Q: The target is a cupin domain-containing protein from Pseudomonadota.

Target sequence: MTDNNKPLRFATFRHADADPAAGIPIMEMTPLSDVAMEGAMQLTAAGVESGHENRLLFSGGGFSLLYAWFKSGYPLPRHTHNCDCLYYITGGSVLMGNDELHAGDGFFVGEDVPYTYVAGARGVEILEFRASERFDIKVLADNPQFWARALQTVADKQTTWADEPRPGANNQE

Starting binder: MKEIRKKLTKWLEAAKIFFEVMVLEYGIDKERFIKFLEKRQKKYKPYLSPELNKEFDELIEKIKNS

In silico complex, binder last:
């Protein structure tokens, strides 16, 4: 085994080596409210998992890097993380309030700052960088109306999501 | 109340799917999910057939043993 007393000095990683079926093993979910538990349960049963793909690309040396693909319209609940998060879009777009951010753009969310976004019309491929090898998620969506709308979105989208292509970097079409 | 039991059957199917995702991908607290299920079972006890009540018990036991 490696010598755990030595700092990490060099590493490479490849997208293809990250297992999308492994989920996000470095993320700890804080306990959900009853409303959010019910909502998440209903979305899962409706097929929300077909609407996204996650890959842990790297965790080490005090850092982590996640790849996420959220397919078109994916209903991300409002949440926080317990560390500063830096996001970089590699394909498609993100709708954040009145802004649309495209490939090459990004945003920063500080520790414990509530946020969400909506994947754009072609979905989004995004990198999530943290100066931490582990982090949490605290889901703040305690409004049943959010979950009802999210469930309708999944019901409308999940068959389209099955064949949805990756968005790529083309912002000008 | 056939309609209520039909809804509870679908609810339990959703709960079984969520358990598999929770354990494998997102690490939702097993104890919290057990309490959530027990709360629902208690709330709807007057409407549970023996078969539905057994399904609740079996799912909860499966989570405890996972």
């Amino acid at each position: 085994m490696t010598d755990n007393n030595k700092p990490l000095r060099f590493a490479t990683f490849r997208h293809a080596d990250a297992d999308p079926a492994a989920g996000i093993p470095i993320m700890e979910m804080t306990p959900l409210s009853d409303v959010a538990m019910e909502g998440a349960m209903q979305l899962t049963a409706a097929g929300v998992e077909s609407g996204h793909e996650n890959r842990l690309l790297f965790s080490g040396g005090g850092f982590s890097l996640l790849y996420a693909w959220f397919k078109s319209g994916y209903p991300l609940p409002r949440h926080t993380h317990n560390c500063d998060c830096l996001y970089y879009i590699t394909g498609g777009s993100v709708l954040m309030g009145n802004d649309e951010l495209h490939a090459g753009d990004g945003f920063f969310v500080g520790e414990d700052v509530p946020y969400t976004y909506v994947a754009g019309a072609r979905g989004v491929e995004i990198l999530e960088f943290r100066a931490s090898e582990r982090f949490d998620i605290k889901v703040l969506a305690d409004n049943p109306q959010f979950w009802a709308r999210a469930l309708q979105t999944v019901a409308d989208k999940q068959t389209t999501w099955a064949d949805e292509p990756r968005p790529g970097a083309n912002n000008q079409e | 109340m056939k309609e209520i039991r039909k809804k509870l059957t679908k609810w339990l199917e959703a709960a079984k799917i969520f358990f598999e995702v929770m354990v494998l991908e997102y690490g939702i607290d097993k104890e919290r999910f057990i309490k959530f299920l027990e709360k629902r079972q208690k709330k709807y006890k007057p409407y549970l057939s023996p078969e539905l009540n057994k399904e609740f018990d079996e799912l909860i036991e499966k989570i405890k043993n996972s």

A: All structures and outcomes here are computed rather than measured, so real binding may differ.

Q: Does binding survive Leu24Asn + Glu25Arg in the binder intact?

A: Yes, and it is predicted to improve. Both edits sit in the loop between the binder's first and second helices. Glu25 puts a negative charge near the target's Glu49, whereas Arg25 forms a salt bridge with it and packs against the target's Gly23. Position 24 only grazes the target's Ala22 either way. Turning repulsion into attraction is the likely benefit, though this design alone cannot separate the edits. It becomes the parent.

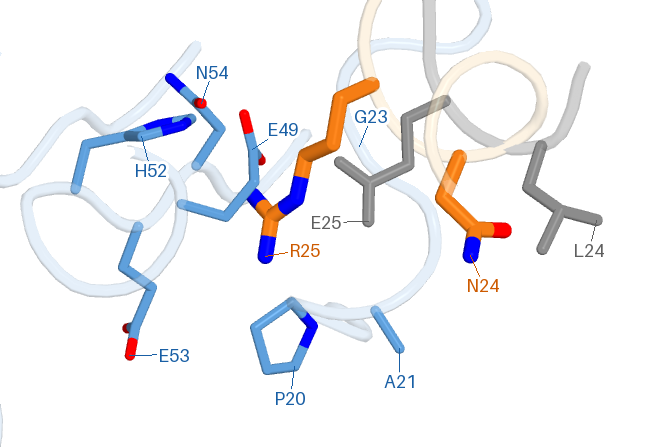
Leu24Asn + Glu25Arg near the target's Gly23 and Glu49, with old side chains in gray, new ones in orange and target residues in blue. Throughout, dashed lines are the polar contacts of just the one model drawn; the description keeps to bonds found in a majority of the models.

Q: Gain, loss or no change from Phe36Asn?

A: A large predicted loss. Phe36, on the binder's second helix, lies against the target's Asp34, Met37 and Glu38. With small, polar Asn there, no reliable bound arrangement emerges, which suggests that the ring's broad nonpolar surface anchors the interface. The parent stays.

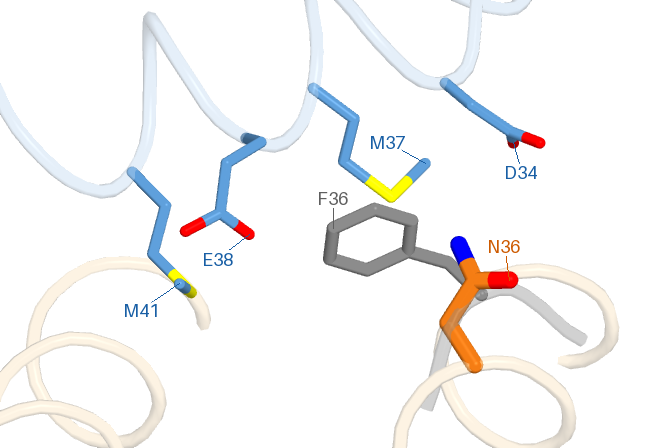
Phe36Asn beside the target's Asp34, Met37, Glu38 and Met41.

Q: Is the Val21Phe design a stronger binder, a weaker binder or unchanged?

A: Essentially unchanged in the prediction. Val21, on the first helix, rests against the target's Thr44 and Glu49, and Phe reaches the same partners. There seems to be room for a ring but no reward for it, so Val stays.

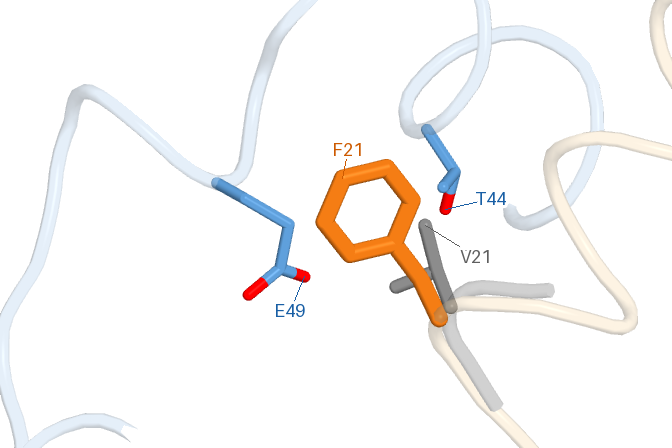
Val21Phe with the target's Thr44 and Glu49.

Q: Does Asn24Leu cost us anything in binding to the target?

A: No cost; predicted binding holds. Asn24 only brushes the target's Ala22, and Leu makes no consistent contact. Nearby, the binder's Tyr26 loses a hydrogen bond to the target's Glu49, while Arg25 gains one to the backbone of the target's Pro20 and packs against Ala21. Since this restores the original Leu, the earlier gain appears to belong to Glu25Arg. The parent keeps Asn24.

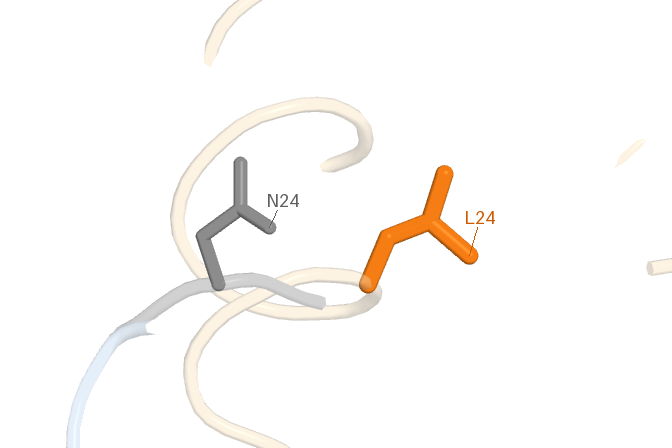
Asn24Leu with the old binder overlaid on the new pose and no target residue close enough to draw.

Q: Does binding come through Ile28Thr intact?

A: No, it is predicted to weaken. Ile28, in the binder's loop, packs against the target's Met29, while the smaller, more polar Thr has no lasting contact. The binder's Tyr26 also trades its hydrogen bond to the target's Glu49 for packing against Met27. This position probably needs nonpolar bulk, and the edit is dropped.

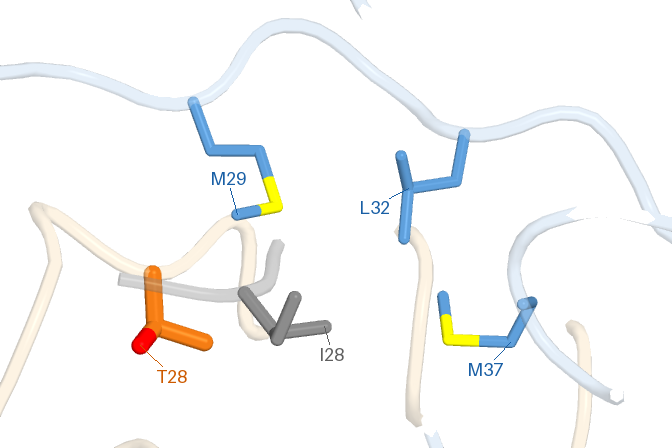
Ile28Thr near the target's Met29, Leu32 and Met37.

Q: Gain, loss or no change from Ala14Val?

A: A predicted loss. Ala14, on the first helix, sits against the target's Met41. Val keeps that contact and extends to Gln42 and Ala45, and the binder's Phe33 and Phe36 now reach Met41 too. Added contacts do not explain a loss, but a branched side chain may crowd this spot, and Val suits a helix less well than Ala. Ala14 stays.

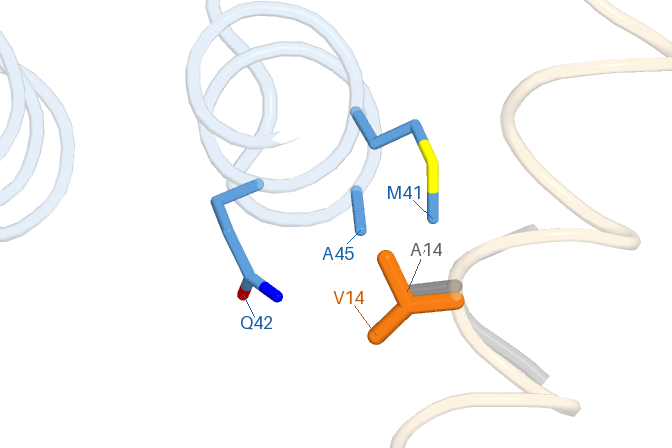
Ala14Val against the target's Met41, Gln42 and Ala45.

Q: Which bin does Phe36Tyr fall into: stronger binder, weaker binder or no change?

A: Weaker binder, by prediction. Tyr keeps the ring's contacts with the target's Asp34, Met37 and Glu38, reaches Met41 and forms a hydrogen bond to Glu38. However, the binder's Ala14 loses the target's Met41, Ile17 loses Ala45, and Tyr26 loses its bond to Glu49. Accommodating the hydroxyl may shift the first helix off its seat. The parent keeps Phe.

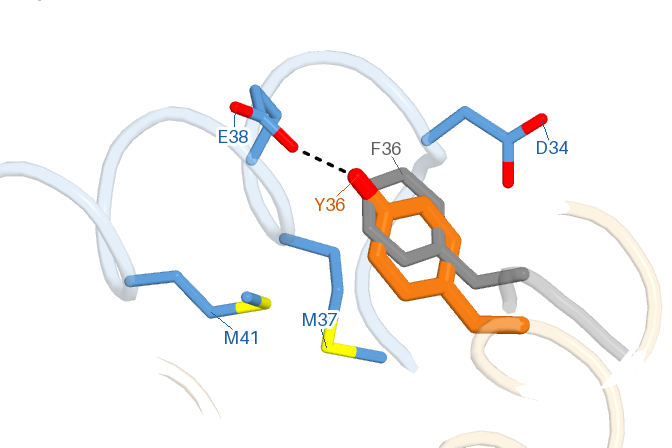
Phe36Tyr among the target's Asp34, Met37, Glu38 and Met41.

Q: Does Phe36Ile cost us any binding?

A: Yes, predicted binding falls sharply. The packing of Phe against the target's Asp34, Met37 and Glu38 gives way to a complex that cannot be modelled with confidence. Ile is hydrophobic, so that property alone seems insufficient; the reach and flat shape of the ring probably matter. The edit is dropped.

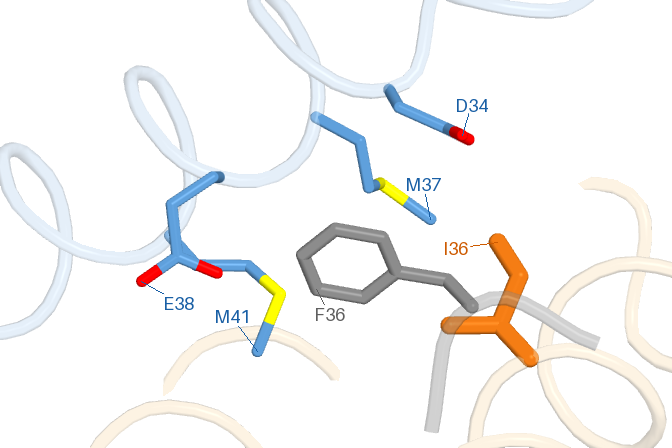
Phe36Ile alongside the target's Asp34, Met37, Glu38 and Met41.

Q: Does binding survive Phe33Leu intact?

A: Yes, it is predicted to stay about the same. On the second helix, Leu packs against the target's Met37 as Phe does, although the binder's Ala14 loses touch with the target's Met41. A nonpolar side chain seems to suffice here without being aromatic. With nothing gained, Phe33 stays.

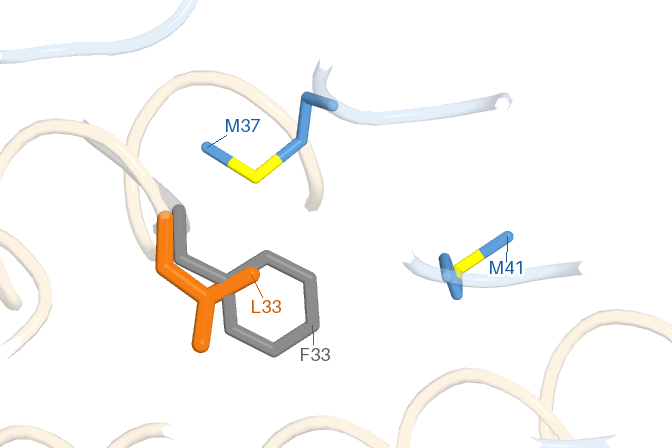
Phe33Leu next to the target's Met37 and Met41.

Q: Gain, loss or no change from Tyr26Pro?

A: A predicted gain. Tyr26, in the loop, forms a hydrogen bond to the target's Glu49. Pro gives that up, packs against the target's Pro25 and Glu28, and makes a backbone-to-backbone hydrogen bond with Met29. The binder's Phe18 loses contact with the target's Met37. Proline restricts the backbone, so it may hold the loop in a shape that pairs with the target's strand. This design is the new parent.

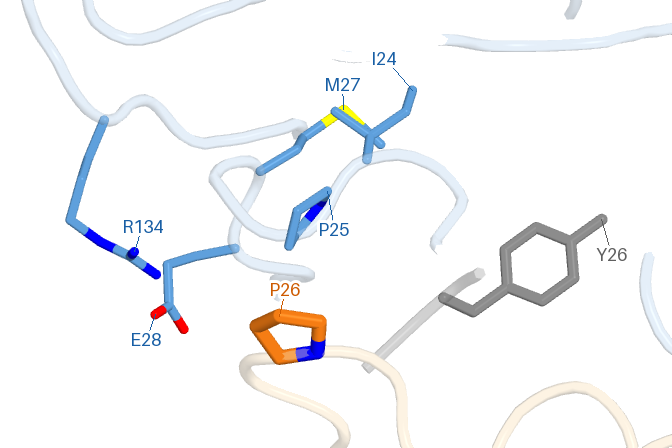
Tyr26Pro near the target's Pro25, Met27 and Glu28, with the old binder overlaid on the new pose.

Q: How does Ala15Gly + Arg25Gln sort: stronger binder, weaker binder or no change?

A: A much weaker binder in the prediction. Position 15, on the first helix, hardly meets the target's Met41 before or after. Neutral Gln25 loses the salt bridge to the target's Glu49 and only skims Ala21 and Gly23, and the binder's Pro26 loses its backbone bond to the target's Met29. Gly may also loosen the helix, so the blame cannot be assigned to one edit. Neither is kept.

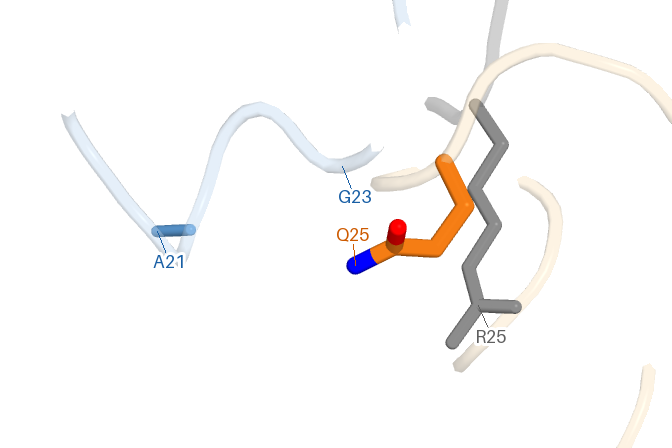
Arg25Gln near the target's Ala21 and Gly23, with the old binder overlaid on the new pose.

Q: Does Phe36Met cost us anything against the target?

A: Yes, much of the predicted binding is lost. Met still packs against the target's Met37 but gives up Asp34 and Glu38, and the binder's Lys39 loses its salt bridge to Asp34. A slim, flexible chain apparently cannot cover the surface that the ring does. The parent stays.

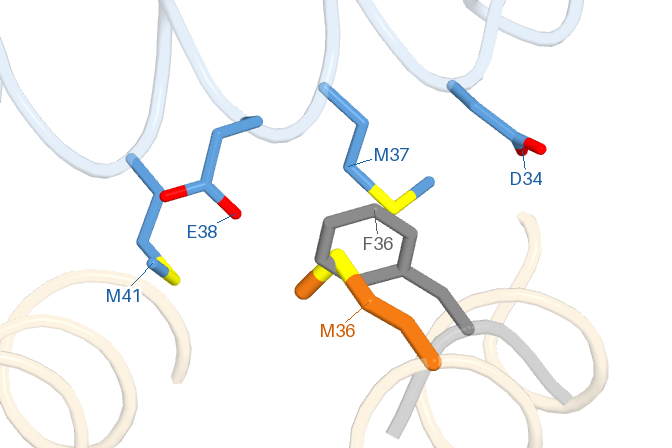
Phe36Met facing the target's Asp34, Met37, Glu38 and Met41.

Q: Is binding still intact after Val21Asn + Phe36Asn?

A: No, it is predicted to weaken greatly. Polar side chains replace both Val21, against the target's Thr44 and Glu49, and Phe36, against Asp34, Met37 and Glu38, and no dependable pose results. Phe36Asn does this by itself in an earlier parent, so we learn little about Asn21. Both edits are dropped.

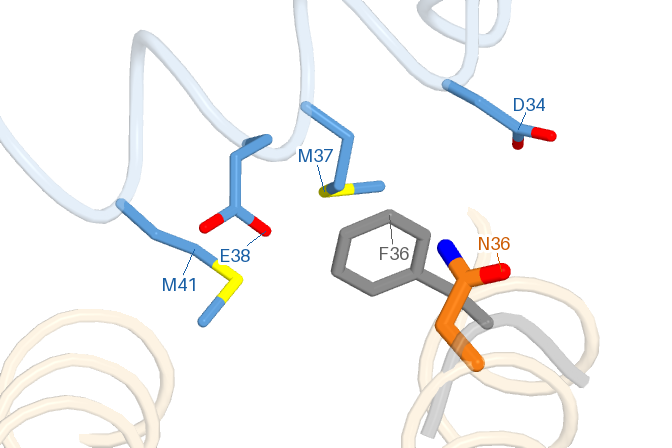
Phe36Asn with the target's Asp34, Met37, Glu38 and Met41.

Q: Gain, loss or no change from Phe33Tyr?

A: A large predicted loss. Tyr still packs against the target's Met37, but the binder's Arg32 no longer does, and Pro26 loses its backbone bond to the target's Met29. New contacts from the binder's Phe18 to Met37 and Arg40 to the target's Glu38 do not compensate. Since Leu is tolerated, the likely trouble is a polar hydroxyl in a nonpolar setting, or the extra length it adds. Phe33 stays.

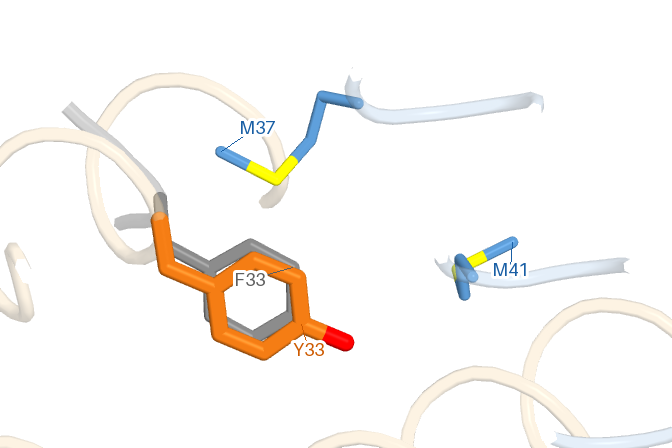
Phe33Tyr beside the target's Met37 and Met41.

Q: Where does Gly27Phe + Phe36His belong: stronger binder, weaker binder or no change?

A: Predicted to be a far weaker binder. In the loop, Gly27 makes a backbone hydrogen bond to the target's Glu28, whereas Phe packs against Met29 instead. His36 keeps the target's Met37 and Glu38, adding a hydrogen bond to the latter, but loses Asp34. The binder's Pro26 also loses its backbone bond, and Ala14 and Ile17 lose the target's Met41 and Thr44, respectively. A reshaped loop or a smaller, more polar ring could be responsible. Neither edit is kept.

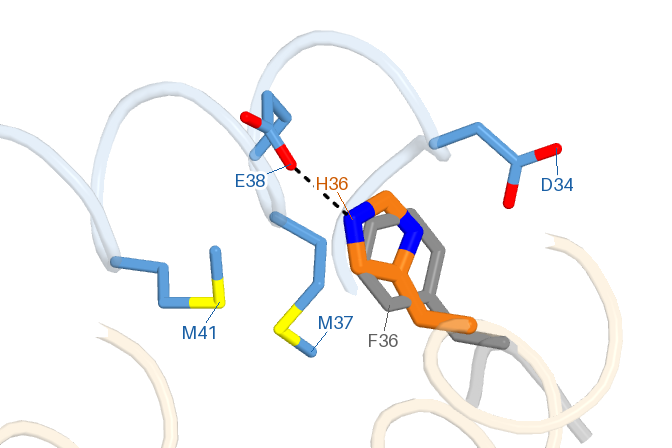
Phe36His near the target's Asp34, Met37, Glu38 and Met41.

Q: Does Pro26Leu cost us anything in binding?

A: Yes, predicted binding drops. Leu gives up the packing against the target's Pro25 and Glu28 and the backbone bond to Met29, and only brushes Ala21, Ala22 and Gly23. As with Tyr, a larger side chain does less well than Pro, which supports the idea that loop shape matters here. Pro26 stays.

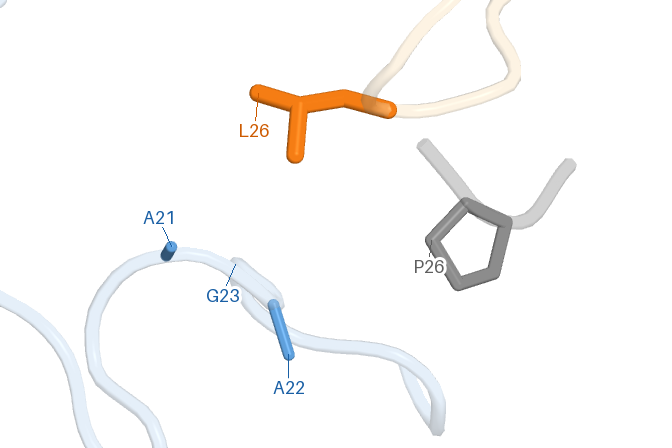
Pro26Leu near the target's Ala21, Ala22 and Gly23, with the old binder overlaid on the new pose.

Q: Does binding survive Ile28Phe intact?

A: Yes, and it is predicted to improve. In this parent, Ile28 makes only glancing contact with the target's Met29, and Phe does the same, so its own contacts do not explain the gain. Elsewhere, the binder's Phe18 regains the target's Met37 and Arg25 now packs against Met29. The ring may help seat its neighbours, consistent with the loss from smaller Thr. The edit is kept.

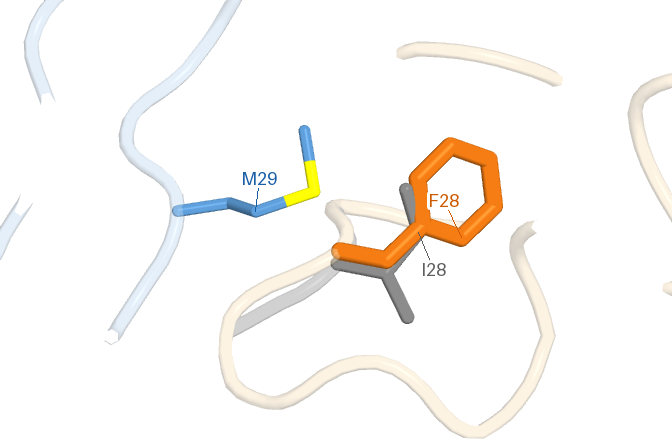
Ile28Phe beside the target's Met29.

Q: Which design is best overall?

A: The one carrying Leu24Asn + Glu25Arg + Tyr26Pro + Ile28Phe, all in the loop. It has a confidently modelled interface and is predicted to bind far better than the starting binder.

Final binder: MKEIRKKLTKWLEAAKIFFEVMVNRPGFDKERFIKFLEKRQKKYKPYLSPELNKEFDELIEKIKNS

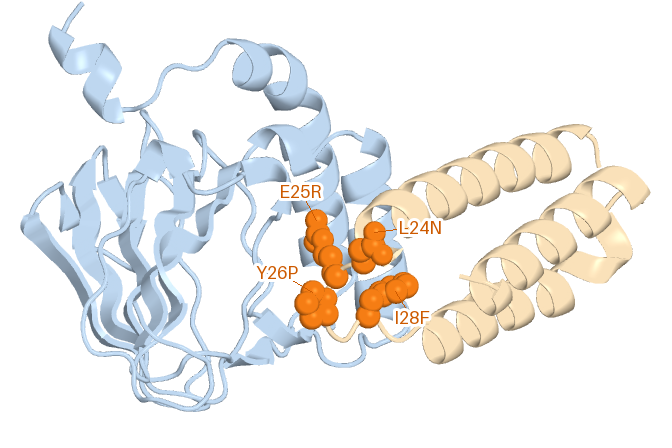
The whole final complex, with the target in pale blue, the binder in pale orange and side chains that differ from the start as orange spheres.

Q: What does this target want from a binder?

A: The predictions favor nonpolar cover for the target's helical stretch around Met37, Met41 and Thr44, supplied by the binder's Trp11, Ala14, Phe18, Val21, Phe33 and Phe36. Position 36 prefers Phe over everything tried, and position 14 prefers small Ala to Val. Position 33 accepts Phe or Leu, and position 21 Val or Phe.

They also favor positive charge opposite the target's acidic residues: Arg25 at Glu49, and Arg32 and Lys39 at Asp34, though those last positions are untested. In the loop, they favor Pro26 for backbone pairing with the target's Met29 and a bulky nonpolar residue at 28, while position 24 takes Leu or Asn.

They argue against a negative charge at 25, hydroxyl-bearing side chains at 28, 33 or 36, and any loss of the ring at 36. Extra contacts do not guarantee stronger predicted binding, especially when existing ones are displaced.